# Minibinder edits against a bacterial nucleotidyltransferase domain

The site on this bacterial polymerase beta nucleotidyltransferase domain-containing protein posed a mixed chemical problem. Loops bearing proline and tyrosine rings, hydroxyls and backbone polar groups lay among helices carrying both acidic and basic side chains, so a binder had to cover nonpolar surface while accommodating charges of either sign. All structures and binding changes described here were computed, not measured.

Target: MDRRQSYLERVHQIVLQHLKGQPVRVYLFGSWVRGDAQRTSDIDIAILPFGPLPPGLLSHLQEALEESYVPYPIEMVDLSQTDVAFRRRVIEEGILWSD

Starting 89-residue minibinder: KKERIERARKIVAKFLRELRKKAKKEGAEGLASIIKIFQKYIKENPELLGLLAKAIKENIDKYGVDPEELFEAFIEIAEETVEKFVEQQ

Predicted starting complex, target first:
Amino acid sequence: MDRRQSYLERVHQIVLQHLKGQPVRVYLFGSWVRGDAQRTSDIDIAILPFGPLPPGLLSHLQEALEESYVPYPIEMVDLSQTDVAFRRRVIEEGILWSD
Amino acid sequence: KKERIERARKIVAKFLRELRKKAKKEGAEGLASIIKIFQKYIKENPELLGLLAKAIKENIDKYGVDPEELFEAFIEIAEETVEKFVEQQ
Repeated sequence: MDRRQSYLERVHQIVLQHLKGQPVRVYLFGSWVRGDAQRTSDIDIAILPFGPLPPGLLSHLQEALEESYVPYPIEMVDLSQTDVAFRRRVIEEGILWSD
Repeated sequence: KKERIERARKIVAKFLRELRKKAKKEGAEGLASIIKIFQKYIKENPELLGLLAKAIKENIDKYGVDPEELFEAFIEIAEETVEKFVEQQ
């Protein structure tokens, strides 16, 4: 029914397929979590590594998202490269996607 | 057949993402950019992008000026256009 949710589920599946078994947490954050009337169309994903990742893993994930049929722009943020306050807020308020 | 659907969906998705990125960066002054984006993707699949252009022209006056509503309308139009394109194959 909900177009946005169907596309979000597709993004979730792509992310899980690429990051399966890796020492990384993934969060959905931003307007899609808040669900408010001021939401943007962009999908915001945050990556938090907690161990070594294979070289090129995140680049391959980015490419897979670019080659998908999802029409919303997708922004990926590496939380290990952000300030602590932003990282903490995303971890506290975002939806954990990884397992 | 499944590959045809997937390729068509991917082409329109790339078009829409690029259109959205340009609209956010350039605002209302981006008409020339929209045409340029259409010209880029029409070369990849003239029949599909031709159907999309026609559907947008036929429906554009139904929507308001809110950029978020307009973009969602473009996604809906594109989904319908892909379905029509695939049915015609």

The starting binder faced the target's 66–73 segment with helix 1, and the target's N-terminal helix, T40, S41, P71 and Y72 with helix 4. Each mutant was made from, and compared with, the best design so far, called the parent sequence. Edits always refer to binder residues.

## 1. R9→E and R20→Y

Following R9→E and R20→Y, the target was predicted to be bound far less well than by the parent sequence. Both helix 1 arginines had rested on target rings, R9 on Y69 and R20 on P73. The mutant lost both positive charges and gave no reliable model of the complex, so neither edit could be singled out.

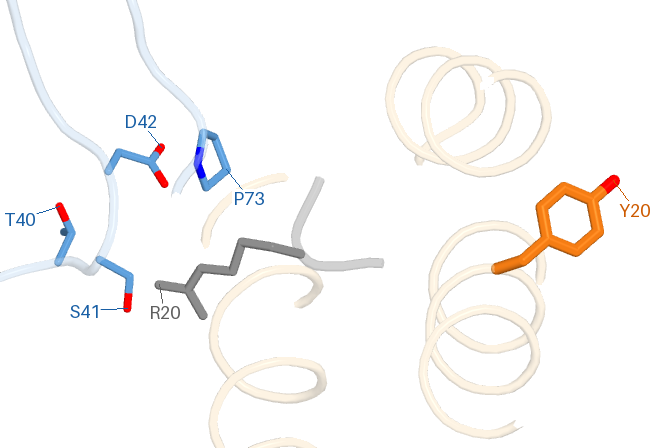
R20→Y overlaid on the parent's pose near target S41 and P73, with the old side chain gray, the new one orange and target residues blue. Only one of the repeated predictions is pictured each time, with dashes for its possible hydrogen bonds; the text follows the consensus of the predictions, so the two can differ.

## 2. R20→Y and F71→L

With R20→Y and F71→L, the binder likely ranked above the parent sequence. Binder Y20 kept the contact with target P73 and also reached target S41, lying against it and hydrogen-bonding to its backbone. On helix 4, the smaller L71 still touched target Y72 but no longer S41. Binder R17 lost its hydrogen bond to the target S68 backbone. The leucine may have made room for a tyrosine bridging two target loops, although the edits were not separated. This mutant became the parent sequence.

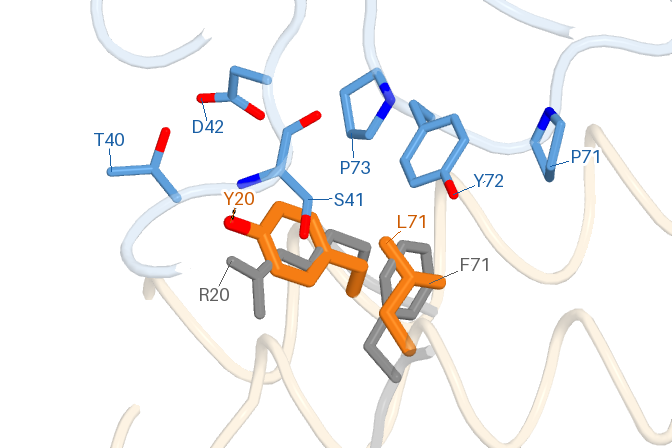
R20→Y and F71→L beside target S41, Y72 and P73.

## 3. L16→V and E79→R

Relative to the parent sequence, L16→V and E79→R greatly weakened the predicted association. Binder L16 had covered target P71, while E79, on helix 4, had formed a salt bridge with target R3 and a hydrogen bond with target Y7. No dependable pose emerged. Valine may have been too short, and arginine would have faced a like charge.

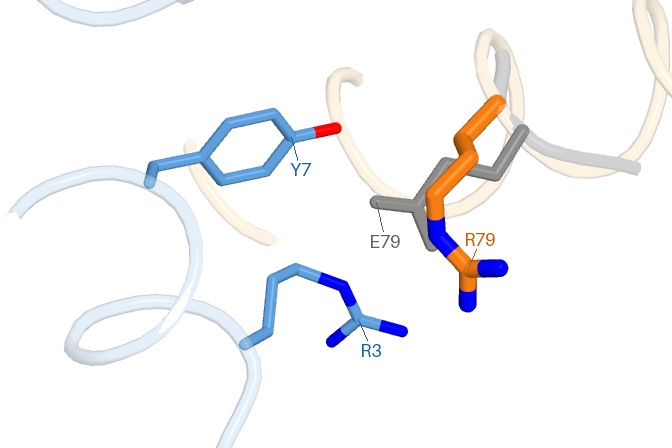
E79→R overlaid on the parent's pose near target R3 and Y7.

## 4. L16→Q and L71→F

Following L16→Q and L71→F, modelled binding was much poorer than for the parent sequence. Binder Q16 still touched target P71 and F71 still touched target Y72, but binder A13 lost contact with P71. These small changes did not account for so large a drop. A polar amide may have suited the proline ring poorly, or the restored phenylalanine may have crowded binder Y20.

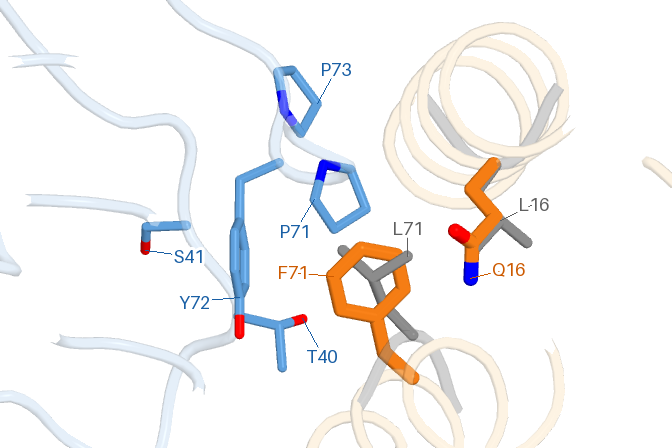
L16→Q and L71→F beside target P71 and Y72.

## 5. Y20→R and E79→W

With Y20→R and E79→W, the binder likely ranked far below the parent sequence. The edits removed the tyrosine spanning target S41 and P73 and the carboxylate paired with target R3, and the binder's placement became uncertain. Arginine at position 20 had been compatible with the starting interface, which cast some suspicion on the bulky, uncharged tryptophan without isolating it.

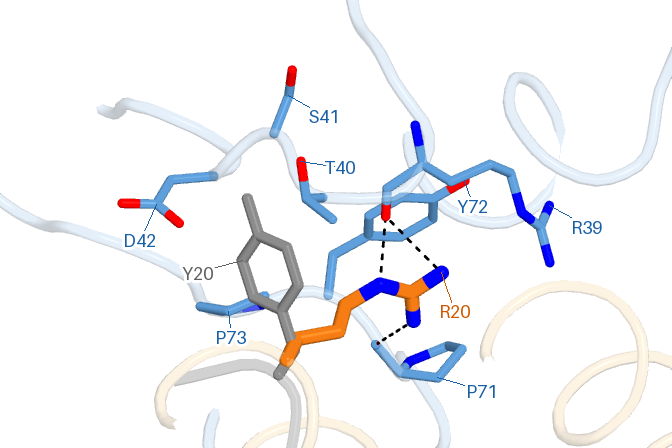
Y20→R near target S41, D42 and P73.

## 6. E68→V and E76→R

Relative to the parent sequence, E68→V and E76→R sharply weakened the computed association. On helix 4, E68 had lain against target R39 and T40 and hydrogen-bonded to the side chain and backbone of target S41, while E76 had touched target R3. The mutant could not be placed reliably. A valine side chain cannot accept hydrogen bonds, and the new arginine may have been repelled by R3.

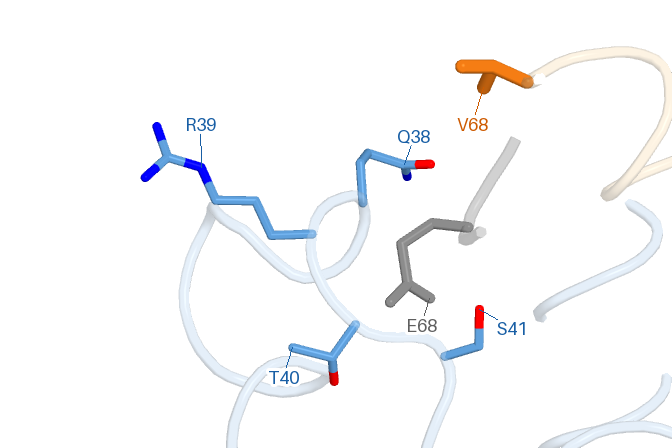
E68→V overlaid on the parent's pose near target R39, T40 and S41.

## 7. L71→N and E76→Q

Following L71→N and E76→Q, the target was predicted to be bound about as well as by the parent sequence. Binder N71 exchanged packing on target Y72 for a hydrogen bond to target S41. Binder Q76 only grazed target R3, and binder E68 lost contact with target R39. The new bond may have offset these losses, and neither a nonpolar residue at 71 nor a charge at 76 appeared essential. The parent sequence was kept.

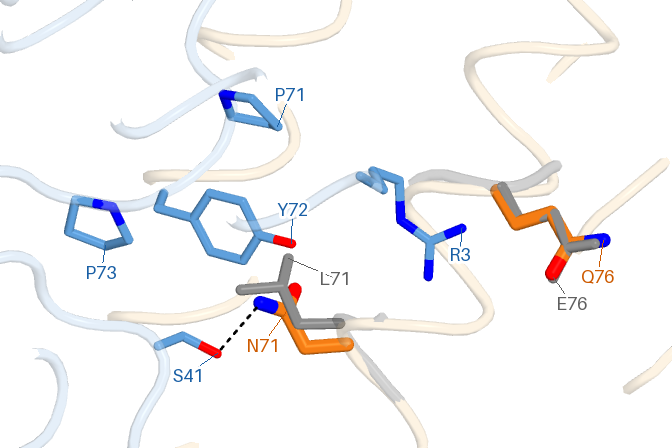
L71→N and E76→Q beside target R3, S41 and Y72.

## 8. L16→M and R17→I

With L16→M and R17→I, the binder likely ranked far beneath the parent sequence. Beside L16 on helix 1, R17 had formed a salt bridge with target E66, hydrogen-bonded to the backbone of target E66 and V70, and lain along target P71, Y72 and P73. No credible complex was modelled. Isoleucine could supply none of those polar interactions, a plausible cause, although methionine may also have fitted target P71 poorly.

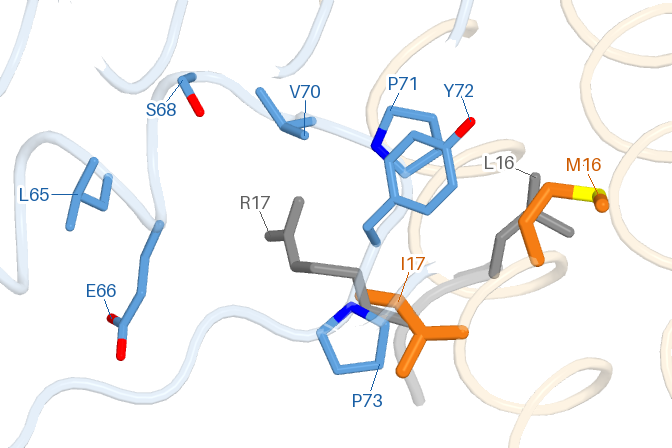
L16→M and R17→I near target E66, V70 and P71.

## 9. R17→N and E18→L

Relative to the parent sequence, R17→N and E18→L greatly reduced the predicted association. Binder E18 had sat close to the like-charged target E66, so its removal might have relieved repulsion, but no well-defined pose resulted. Asparagine, although able to donate hydrogen bonds, probably lacked the reach and charge with which binder R17 had engaged the target loop.

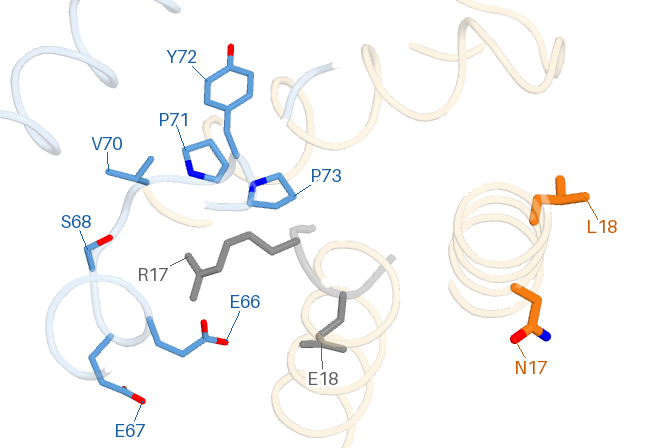
R17→N and E18→L overlaid on the parent's pose near target E66, E67 and V70.

## 10. A13→E and E72→D

Following A13→E and E72→D, binding was expected to be far worse than for the parent sequence. Binder A13, on helix 1, had fitted against target Y69 and P71. Binder E72, on helix 4, had formed a salt bridge with target R4 and a hydrogen bond with target Y72. The mutant's pose was unresolved. Glutamate may have been too large and polar beside the rings, or aspartate too short to reach both partners.

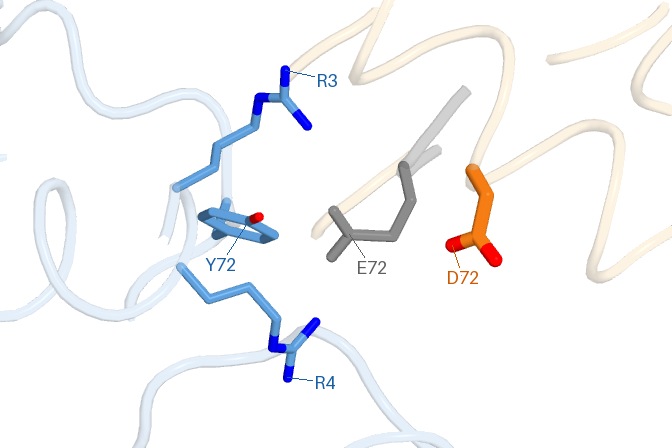
E72→D overlaid on the parent's pose near target R3, R4 and Y72.

## 11. R9→F and R17→E

With R9→F and R17→E, the binder likely ranked far lower than the parent sequence. Phenylalanine could in principle have stacked on target Y69, where binder R9 had rested, but no trustworthy pose was available to show this. The charge reversal at 17 was the more obvious liability, since a glutamate would face target E66 and could not donate hydrogen bonds to backbone carbonyls.

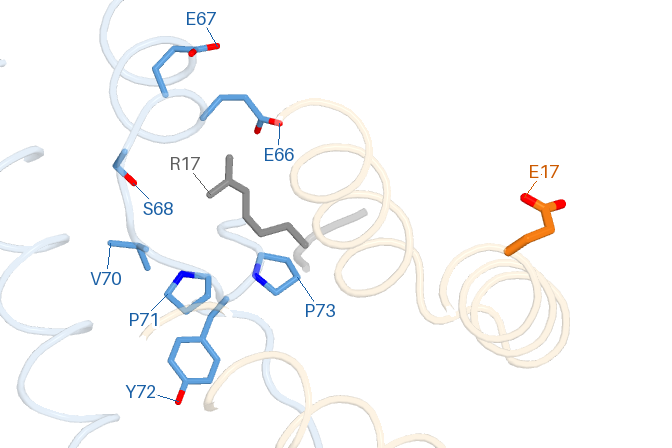
R17→E overlaid on the parent's pose near target E66, V70 and P71.

## 12. R9→K and L71→D

Relative to the parent sequence, R9→K and L71→D severely weakened the modelled association, leaving the binding geometry uncertain. Lysine preserved the charge beside target Y69 but lacked arginine's flat guanidinium group. Aspartate replaced the leucine against target Y72. Because the similarly sized asparagine had been tolerated there, a partly buried charge was one possible cause.

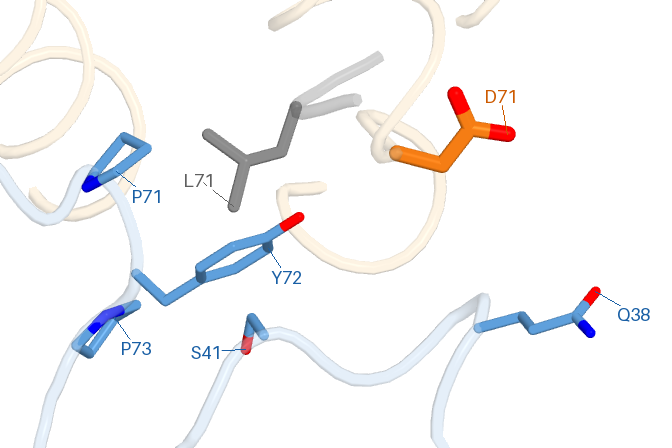
L71→D near target S41, P71 and Y72.

## 13. Y20→F and E76→R

Following Y20→F and E76→R, the target was predicted to be bound much more weakly than by the parent sequence. Phenylalanine kept the ring that had lain on target S41 and P73 but lacked the hydroxyl for bonding to the S41 backbone. Arginine at 76 again brought positive charge toward target R3. With no reliable pose, the two effects could not be distinguished.

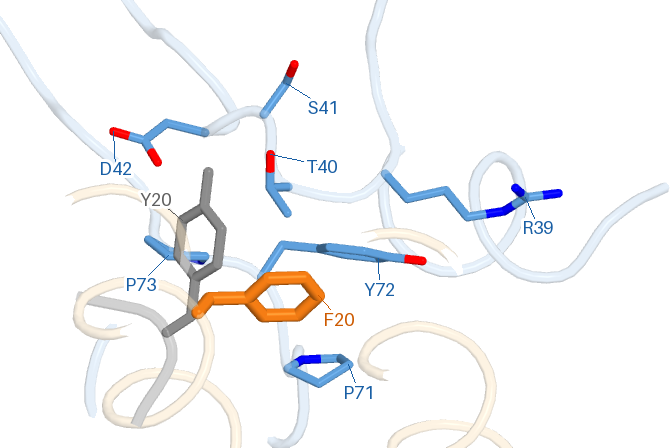
Y20→F near target T40, S41 and P73.

## 14. K14→Y and K21→I

With K14→Y and K21→I, the binder likely fell far below the parent sequence. On helix 1, K14 had formed a salt bridge with target E67 and K21 had touched target P73. No convincing complex was obtained. Removing both lysines probably left this helix less suited to the acidic target pair E66 and E67.

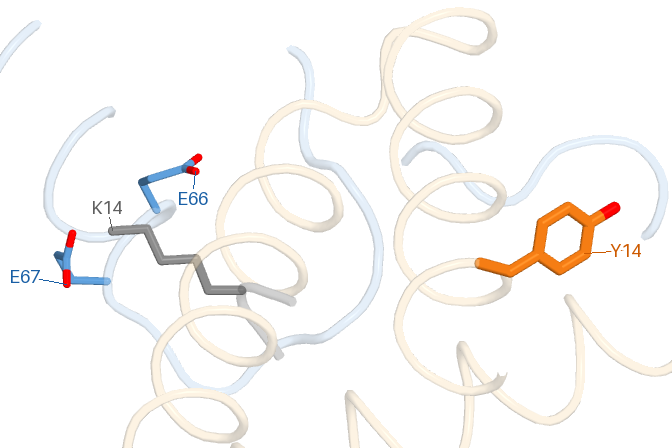
K14→Y overlaid on the parent's pose near target E66 and E67.

## 15. R17→M and E79→R

Relative to the parent sequence, R17→M and E79→R greatly weakened the predicted association, and the binder had no dependable placement. Methionine could mimic the arginine's nonpolar stem but not its bonds to target E66 and V70. Arginine at 79 would oppose target R3. Salt bridges on both binder helices were thus forfeited together.

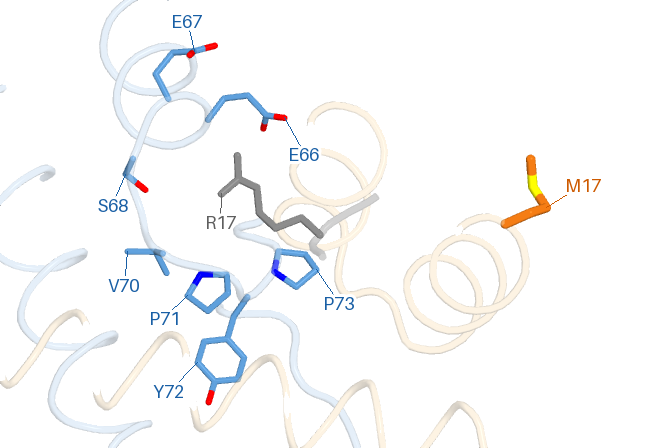
R17→M overlaid on the parent's pose near target E66, V70 and P73.

## 16. R4→L and E68→D

Following R4→L and E68→D, the target was predicted to be bound better than by the parent sequence. Binder position 4, on helix 1, made no persistent target contact before or after. Binder D68 kept the packing on target T40 and the hydrogen bonds to target S41 but no longer touched target R39, and binder K10 lost contact with target Y69. These contacts did not explain the gain. The shorter carboxylate may have held S41 with less flexibility, or leucine may have acted through the binder's fold. This mutant became the parent sequence.

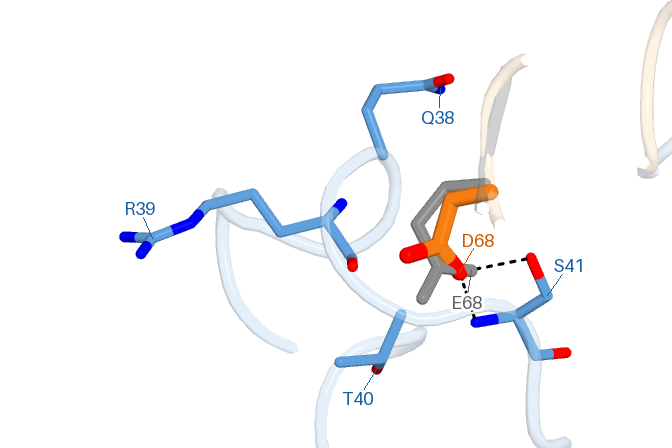
E68→D beside target R39, T40 and S41.

## 17. R17→K and D68→P

With R17→K and D68→P, the binder likely ranked far below the parent sequence, and its pose was unresolved. Lysine kept the charge facing target E66 but probably could not reproduce arginine's spread of backbone hydrogen bonds. Proline removed the carboxylate that had engaged target S41 and may also have distorted helix 4.

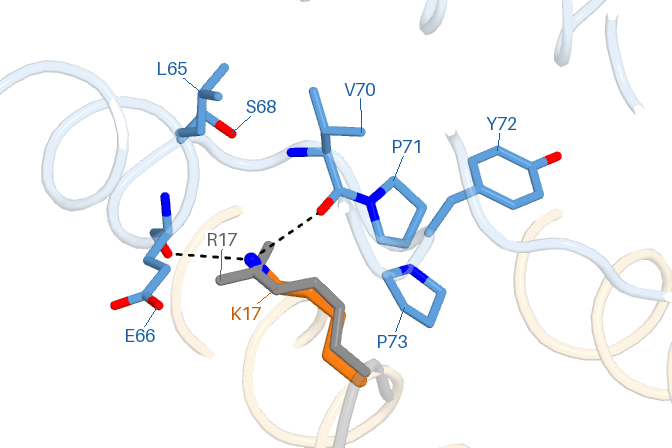
R17→K near target E66, V70 and P71.

## 18. R9→E and I35→A

Relative to the parent sequence, R9→E and I35→A greatly weakened the computed association. Binder E9 still lay against target Y69, and position 35, on helix 2, had no lasting target contact with either residue. Binder I75 gained contact with target Y7, while binder K14 lost its packing on target E67. These shifts explained little. Glutamate may have disfavored helix 1's approach to the acidic patch, or alanine may have loosened the binder's core.

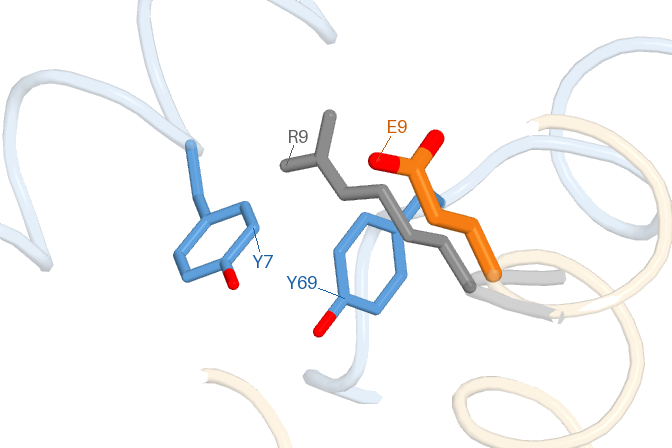
R9→E near target Y7 and Y69.

## Final design and site preferences

Mutant 16 was the best design overall. It carried R4→L, R20→Y, E68→D and F71→L, and was predicted to bind better than the starting design, with a confidently modelled interface.

Final sequence: KKELIERARKIVAKFLRELYKKAKKEGAEGLASIIKIFQKYIKENPELLGLLAKAIKENIDKYGVDPDELLEAFIEIAEETVEKFVEQQ

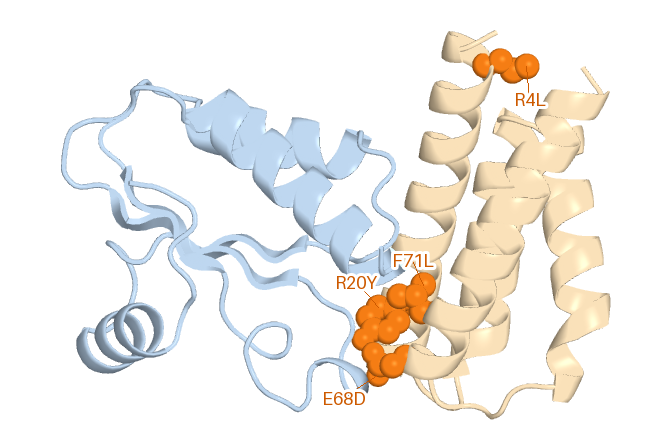
The final complex, with the target pale blue, the binder pale orange and side chains differing from the start as orange spheres.

Because all edits came in pairs, preferences at single positions remained inferences. On binder helix 1, the predictions favored positive charge facing target E66 and E67, supplied by K10, K14 and especially R17, which also bonded to the loop backbone. Every mutant replacing R17 fared far worse, even with lysine. Binder R9, a small A13 and a nonpolar L16 covered target Y69 and P71, while binder Y20 offered a ring to target P73 and a hydrogen bond to target S41.

On binder helix 4, the predictions favored carboxylates: aspartate at 68 for target S41, glutamate at 72 for target R4 and Y72, and glutamate at 79 for target R3 and Y7. Binder I75 covered target P71 and Y72. Position 71 suited a medium-sized, uncharged residue, and position 76 tolerated glutamine. The changes to avoid, as modelled, were arginine facing target R3, loss of positive charge along helix 1's contact face, charged or polar residues at binder positions 13 and 16, and removal of the hydrogen-bonding groups directed at target S41.